# Reviewing swaps in a minibinder against a bacterial N-acetyltransferase

The target is a bacterial N-acetyltransferase.

Target sequence: MDFVTPAMETERLILRRYRPSDLQDLFEYLSDPETVAFEPYEPMNLEEAQKNLEWRVSTEEMIAAELKESGKMIGNVYLGSRDFQSLELGFVFNRAYWGKGLAAESCRALMQAAYAGGIHRIFAECDPQNESSWRLLEALGLFREGHLRQNVYFQKDQAGRPVWKDTYLYAKLNPTEIHL

Starting binder sequence: GPYLDRAEMKAMARQVERHLRENGLLDPDSPETAEEIVELARNFGLSSERELEAFLDFMKDLMRRRSR

Predicted structure:
């Protein structure tokens, strides 16, 4: 692990580690079918969310987003270390808080901190059908480097056949570096 | 709404892969490996048959690619 995300504040958010007291706020969005529509897992019940929270608490790669105004945890950013000073970016935000620029606010702050800490490249993989998410990636300055056709599946249908999915690959290089 | 779906699953898979290597479970086709993958997936909160089967397939594919 070469990059540790600092605890930090933005205009509206505290970006921090998950903690055990996040259970009810996490359950609210992991149990919502629309919030997790493009996740590779099904909506969770409370027991499943508790197990999932234990995993999230155990890692520095999951960054919880807490609203300053209410103290509510409303989503997360994922930043996982990869080879060659790269991070993989993911995010999931509670549907009740979409359309407010909160995901962008979170990602922008964390990406700036990562680049300042010496990260060379941040990349993300996205379902082409998840238009709101790849539009956010573009708004954050990531460039679409590829369209991978039917390269992965996360589910099988009732007949046991893979449900093949396409992938958009997005990336952004550290803007403070000289790229020759 | 903005959410991005794949990085978290890959994080789970990397943790599972590390655990398997540390415990000598290197054969993606062995029943012992399959049982351990499923047990670990449940600890992430995956519980439906479809979720577990897909995660198992994902893990087997990952292990085969990395074994080359």
């Amino acid at each position: 692990m070469d990059f540790v995300t600092p605890a930090m504040e933005t205009e509206r958010l505290i970006l921090r580690r998950y903690r055990p007291s996040d259970l009810q706020d996490l359950f609210e969005y992991l149990s919502d079918p629309e919030t997790v529509a493009f996740e590779p897992y099904e909506p969770m019940n409370l027991e499943e969310a508790q197990k999932n929270l234990e995993w999230r608490v155990s890692t520095e790669e999951m960054i919880a987003a807490e609203l300053k105004e209410s103290g509510k945890m409303i989503g997360n950013v994922y930043l996982g270390s990869r080879d060659f000073q790269s991070l993989e970016l993911g995010f999931v935000f509670n549907r009740a808080y979409w359309g407010k620029g909160l995901a962008a606010e979170s990602c922008r702050a964390l990406m700036q901190a990562a680049y300042a800490g010496g990260i060379h490249r941040i990349f993300a993989e996205c379902d082409p059908q998840n238009e709101s998410s790849w539009r956010l990636l573009e708004a954050l300055g990531l460039f679409r480097e590829g369209h991978l056709r039917q390269n992965v599946y996360f589910q099988k249908d009732q007949a046991g056949r893979p449900v093949w999915k396409d992938t958009y690959l997005y990336a952004k290089l550290n803007p403070t570096e000289i790229h020759l | 709404g903005p959410y991005l779906d794949r990085a978290e699953m890959k994080a789970m898979a990397r943790q599972v892969e590390r655990h398997l290597r540390e415990n000598g479970l290197l054969d993606p086709d062995s029943p012992e490996t399959a049982e351990e993958i499923v047990e670990l997936a449940r600890n992430f909160g995956l519980s439906s048959e479809r979720e577990l089967e897909a995660f198992l397939d994902f893990m087997k594919d990952l292990m085969r690619r990395r074994s080359r």

All structures and outcomes here are computed predictions, and none has been tested experimentally.

## Design 1: L4F and Q15A

Together, L4F and Q15A are computed to be neutral, so the starting binder remains the working design. In the binder's N-terminal loop, L4 lies against target G90, F91 and C126 and shares a backbone hydrogen bond with F91. Phenylalanine settles against target F38, E39 and P40 instead, perhaps an even trade. In helix 1, alanine gives up Q15's hydrogen bond to target W55.

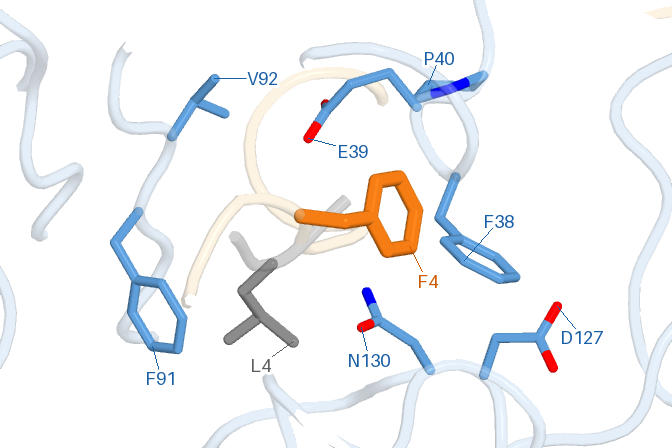
L4F, with the old side chain in gray, the new one in orange and target residues, including F38, P40 and F91, in blue. These views use one predicted model apiece and draw its polar contacts as dashes; the text counts only contacts that most of the models share.

## Design 2: R6E

R6E is expected to hurt and is dropped. At the start of helix 1, arginine forms a salt bridge with target D127 and hydrogen bonds to T167 and the D166 backbone. Glutamate loses these and sits beside target E125, suggesting that this acidic patch resists another negative charge.

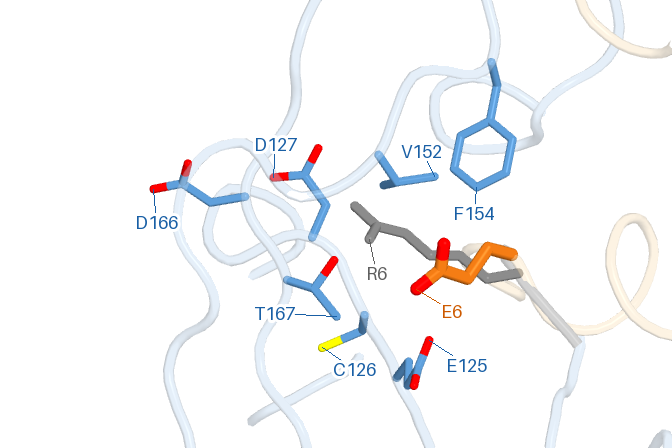
R6E among target E125, D127, F154, D166 and T167.

## Design 3: P2G and E39R

Little change is expected from P2G with E39R, and neither is kept. Loop residue P2 rests on target W98 and A103, whereas glycine only brushes its surroundings. Binder position 39, in helix 2, has no lasting target contact with either charge.

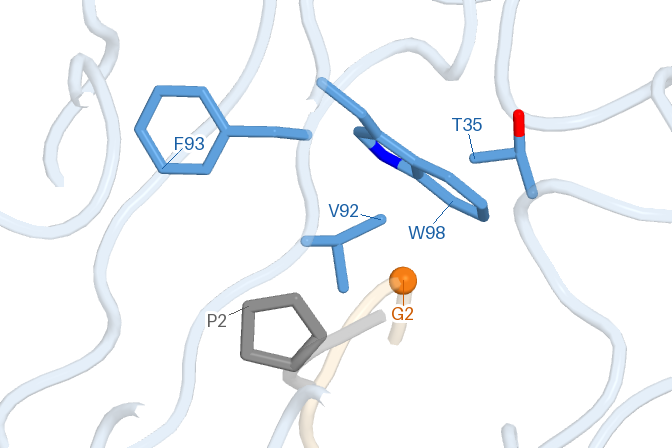
P2G near target T35, F93 and W98, with the old binder overlaid on the new pose.

## Design 4: R14A and R42Y

R14A with R42Y is computed to be strongly unfavorable, leaving the working design unchanged. R14 in helix 1 lies against target R82 despite their like charges, and R42 in helix 2 grazes target K51. The variant cannot be placed reliably, and these modest contacts do not explain so large a loss.

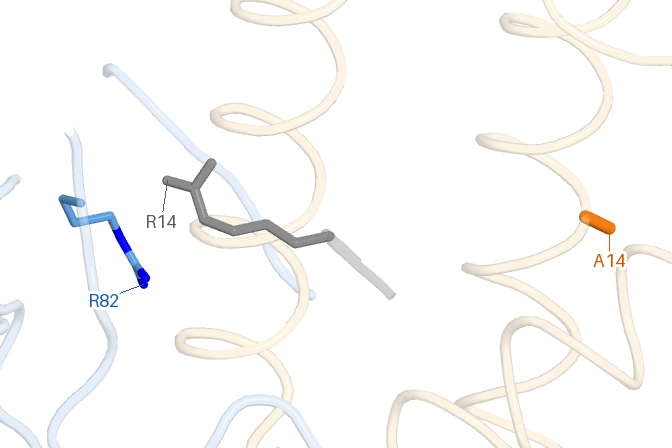
R14A beside target R82, with the variant overlaid on the earlier pose.

## Design 5: Y3Q and R42V

Combining Y3Q and R42V is expected to hurt badly, and both are discarded. Binder Y3 covers target A37, F38 and V92 and hydrogen bonds to the F38 backbone. No dependable pose emerges for the variant. Losing the ring may matter, but this design and the previous one both remove binder R42, so the cause is unresolved.

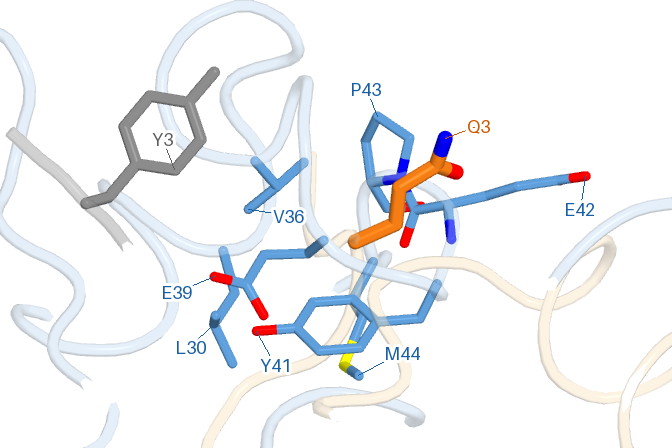
Y3Q with target V36, E39 and Y41, the variant overlaid on the earlier pose.

## Design 6: R6N and A11D

The pair R6N and A11D is computed to be highly unfavorable and is set aside. Asparagine lacks the reach and charge that R6 brings to the acidic patch, while aspartate puts a charge where A11 meets the rings of target W55 and Y78. Either could be responsible, and the new pose is too uncertain to tell.

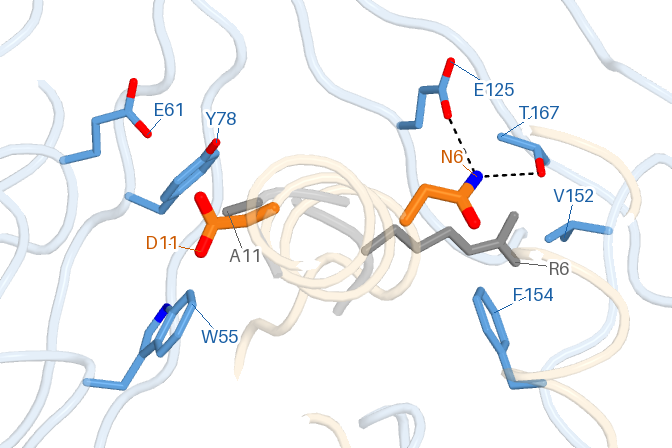
R6N and A11D with target W55, Y78, E125 and T167.

## Design 7: P2A and Y3P

P2A plus Y3P is expected to make little difference and is not adopted. Binder A2 touches target T35 and W98 and hydrogen bonds through its backbone to N130, while binder P3 meets target F91 and V92. Binder D5 gains a backbone hydrogen bond to target E39. The loop seems able to rearrange and compensate for the missing tyrosine.

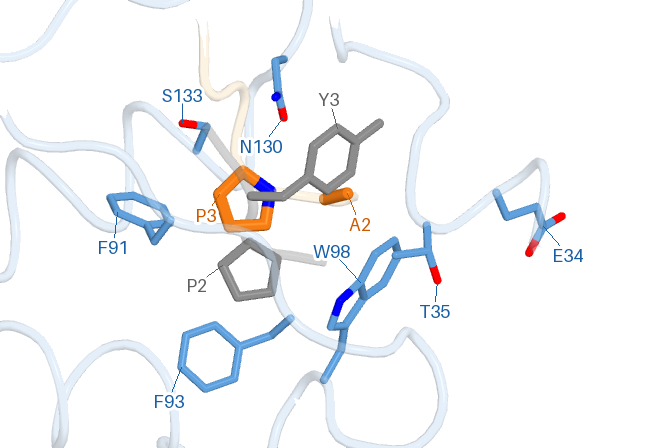
P2A and Y3P among target T35, F91, W98 and N130.

## Design 8: G45Y and A54L

G45Y and A54L together are expected to hurt severely, so neither stays. G45, in the loop after helix 2, skims target M44, E48 and K51, and A54 in helix 3 fits against target F154 and Q155. Added bulk could crowd either site, though there is no trustworthy pose to confirm it.

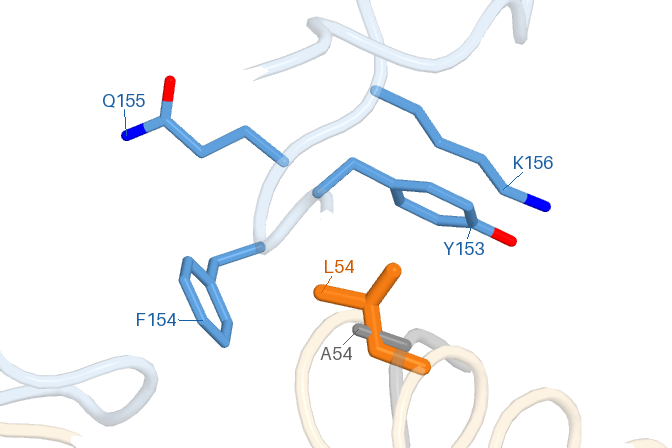
A54L beside target Y153, F154, Q155 and K156.

## Design 9: N43D

N43D is computed to be neutral and is left out. Either side chain at this helix 2 position only grazes target K51 and N52. Binder A54 and D57 lose some contact with the target's 153–155 loop, at no evident net cost.

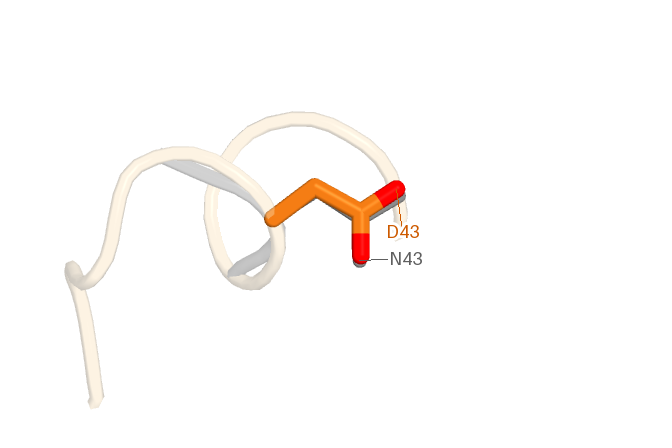
N43D, with no target residue near enough to draw.

## Design 10: F58H

F58H is expected to help, and it enters the working design. In helix 3, phenylalanine only just reaches target V152, and histidine has no steady contact in this model, so local contacts do not explain the gain. Elsewhere, binder G1, Y3 and L4 gain contacts with target S133, E39 and E125, respectively, which may point to an indirect effect.

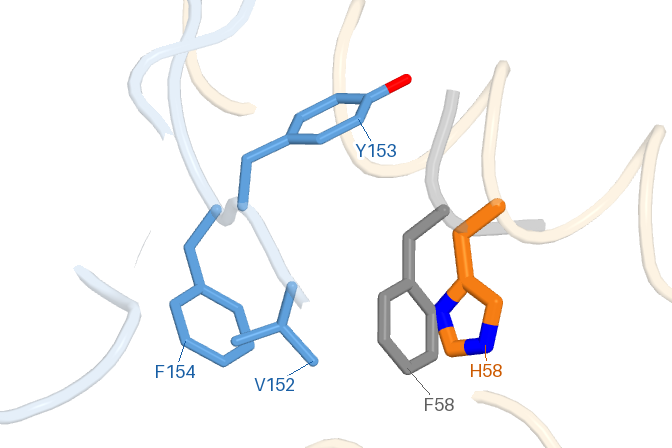
F58H near target V152, Y153 and F154.

## Design 11: L4Q and A7L

Against the new working design, L4Q with A7L is computed to be very unfavorable and is rejected. Glutamine keeps the backbone hydrogen bond to target F91 but loses leucine's packing against G90, E125, C126 and L137. Binder L7 extends beyond target Y78 and E88 to L89 and G90. Lost hydrophobic contact and crowding of this strand are both plausible causes.

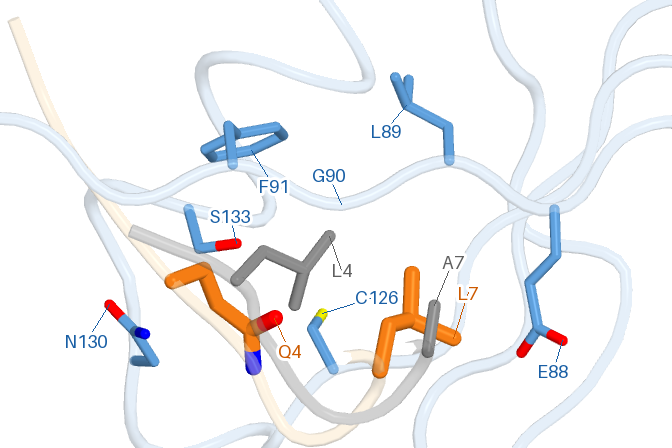
L4Q and A7L along target E88, L89, G90, F91 and C126.

## Design 12: E8D

E8D is expected to hurt, so glutamate stays. From helix 1, E8 forms a salt bridge with target R56, hydrogen bonds to N76 and touches M62 and Y78. Aspartate instead bonds to target Y41 and sits near the like-charged E39. With the charge unchanged, the shorter reach is the likely problem.

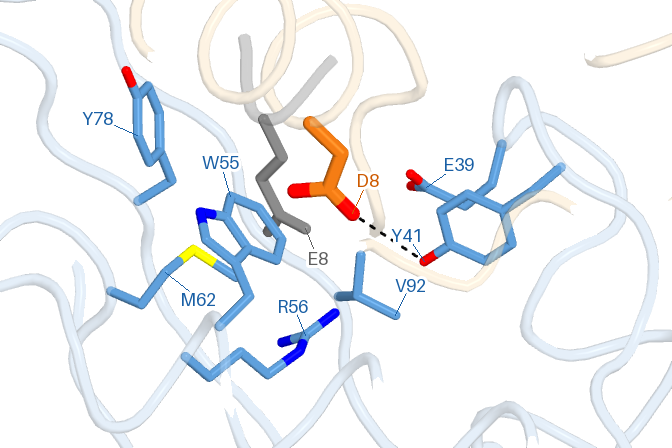
E8D among target E39, Y41, R56, M62 and Y78.

## Design 13: R50A and A54V

R50A with A54V is computed to be favorable, and both are carried forward. Alanine removes an arginine that lay against target K156 and D157, valine keeps contact with target F154 and Q155, and binder E53 gains a salt bridge with target K156. Less positive charge near that lysine or a snugger fit at position 54 could contribute, but neither swap is tested alone.

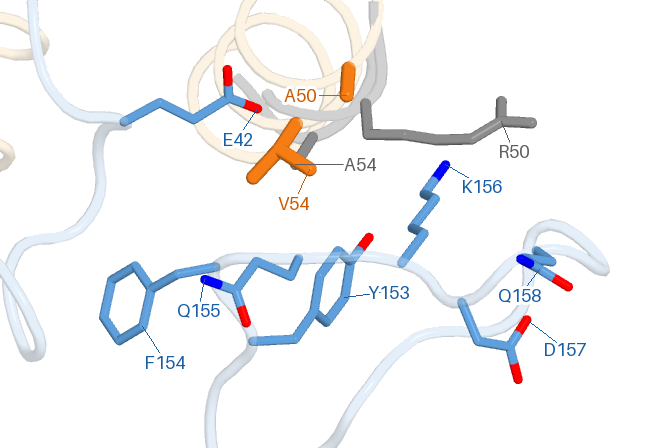
R50A and A54V with target E42, F154, Q155 and K156.

## Design 14: M9L and A11G

M9L and A11G are jointly expected to help and join the working design. Leucine retains methionine's contacts with target P40 and F154, while glycine only brushes target Y78, where alanine rested. Binder A7 gains a backbone hydrogen bond to target R82, and binder E8 meets target W55. Helix 1 may be settling differently, even though the bonds from R6 to target D127 and from E8 to target N76 disappear.

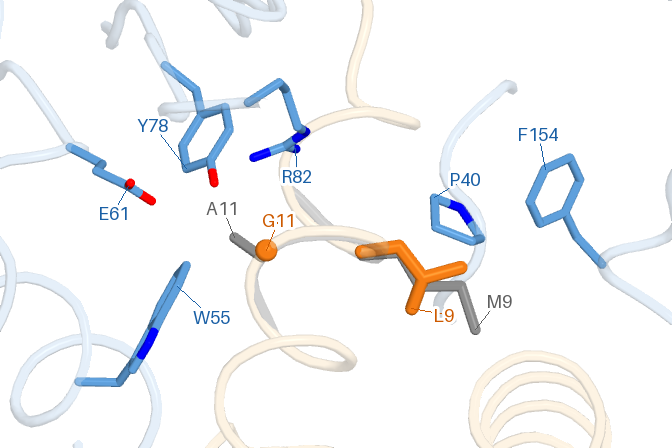
M9L and A11G with target P40, Y78, R82 and F154.

## Design 15: D5S and K10R

No real change is expected from D5S with K10R, and the working design stands. In the N-terminal loop, serine replaces a like-charge encounter with target E39 by a hydrogen bond, but loses contact with Y41 and V92. In helix 1, arginine keeps lysine's salt bridges to target E88 and E125 while approaching the positive R82. Gains and losses may cancel.

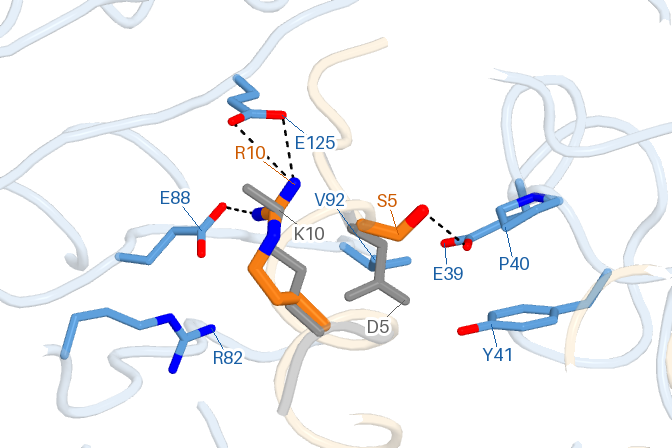
D5S and K10R with target E39, Y41, R82, E88 and E125.

## Design 16: A50N

The computed effect of A50N is neutral, so alanine remains. It scarcely reaches target E42, whereas asparagine hydrogen bonds to the target K156 backbone. Contacts lost by binder D5 and E53 may offset that bond.

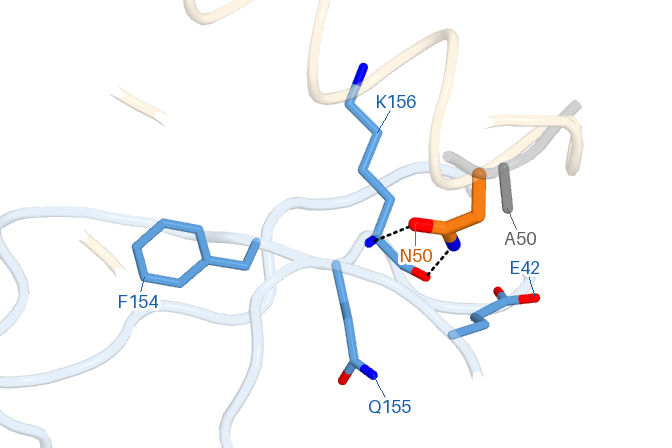
A50N near target E42, Q155 and K156.

## Design 17: A7S and E53R

A7S with E53R is computed to be unfavorable and is not retained. Serine stays against target Y78 and E88, but the hydrogen bond at this position moves from target R82 to the G90 backbone. Arginine loses E53's salt bridge to target K156 and finds no steady partner. The charge reversal is a plausible cause, although serine may share the cost.

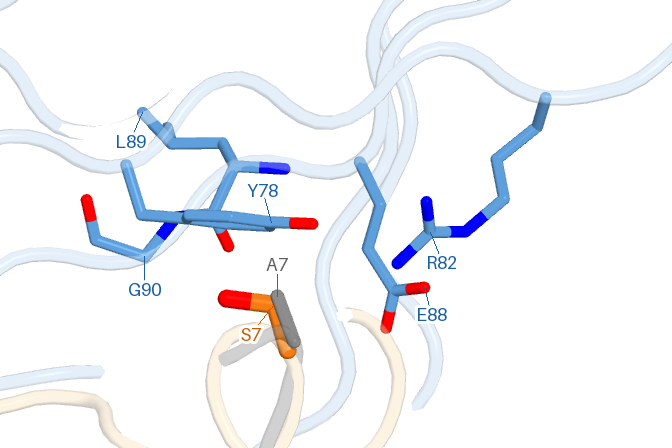
A7S among target Y78, R82, E88 and G90.

## Design 18: A7D and S47R

Pairing A7D with S47R is expected to hurt greatly, and both are dropped. Aspartate touches target Y78 and G90 but leaves E88, possibly through charge repulsion. In the loop before helix 3, arginine still meets target E48 but loses serine's hydrogen bond. The binder shifts and its first three residues shed contacts, though neither swap can be singled out.

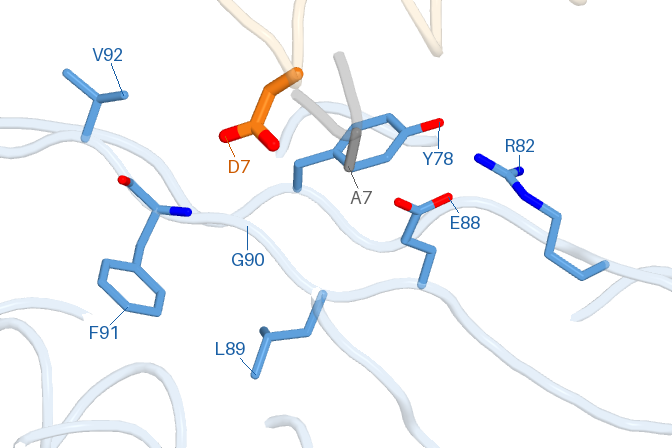
A7D among target Y78, R82, E88 and G90.

## The final design: M9L, A11G, R50A, A54V and F58H

Design 14 is the best overall. It is computed to be far more favorable than the start, with a confidently predicted interface.

Final binder sequence: GPYLDRAELKGMARQVERHLRENGLLDPDSPETAEEIVELARNFGLSSEAELEVFLDHMKDLMRRRSR

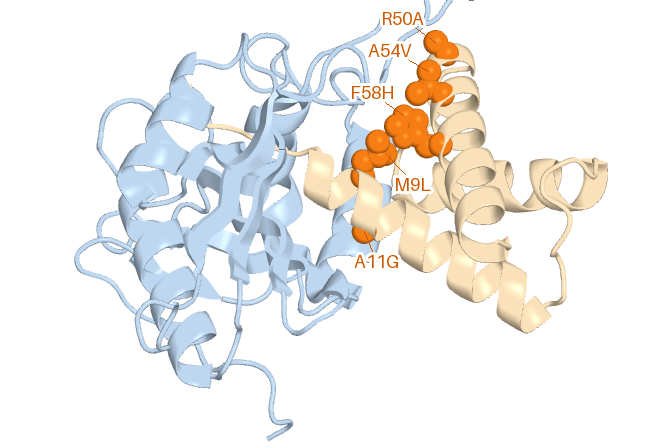
The final complex, with the target in pale blue, the binder in pale orange and the changed side chains as orange spheres.

## What this target wants from a binder

The predictions favor an N-terminal loop lying along target F91, with a hydrophobic residue at binder position 4. Positions 2, 3 and 5 tolerate some change, though pairs that put glutamine at 3 or 4 fare badly.

In helix 1, they favor R6 and a positive residue at 10 facing the acidic surface around target E125, and a glutamate at 8 long enough to reach target R56. Position 9 suits a hydrophobic side chain between target P40 and F154, with small residues at 7 and 11, here alanine and glycine.

In helix 3, the favored arrangement places V54 against target F154 and Q155, and E53 and D57 in salt bridges with target K156. Position 50 accepts alanine or asparagine. Histidine is preferred to phenylalanine at 58, and in the final model it touches target F154 and hydrogen bonds to the Y153 backbone.

The clearest things to avoid are a negative charge at binder position 6 and a shortened side chain at 8. Evidence from paired swaps also argues, less firmly, against acids at 7 or 11, large side chains at 7, 45 or 54, a positive charge at 53, and removing R14 or R42.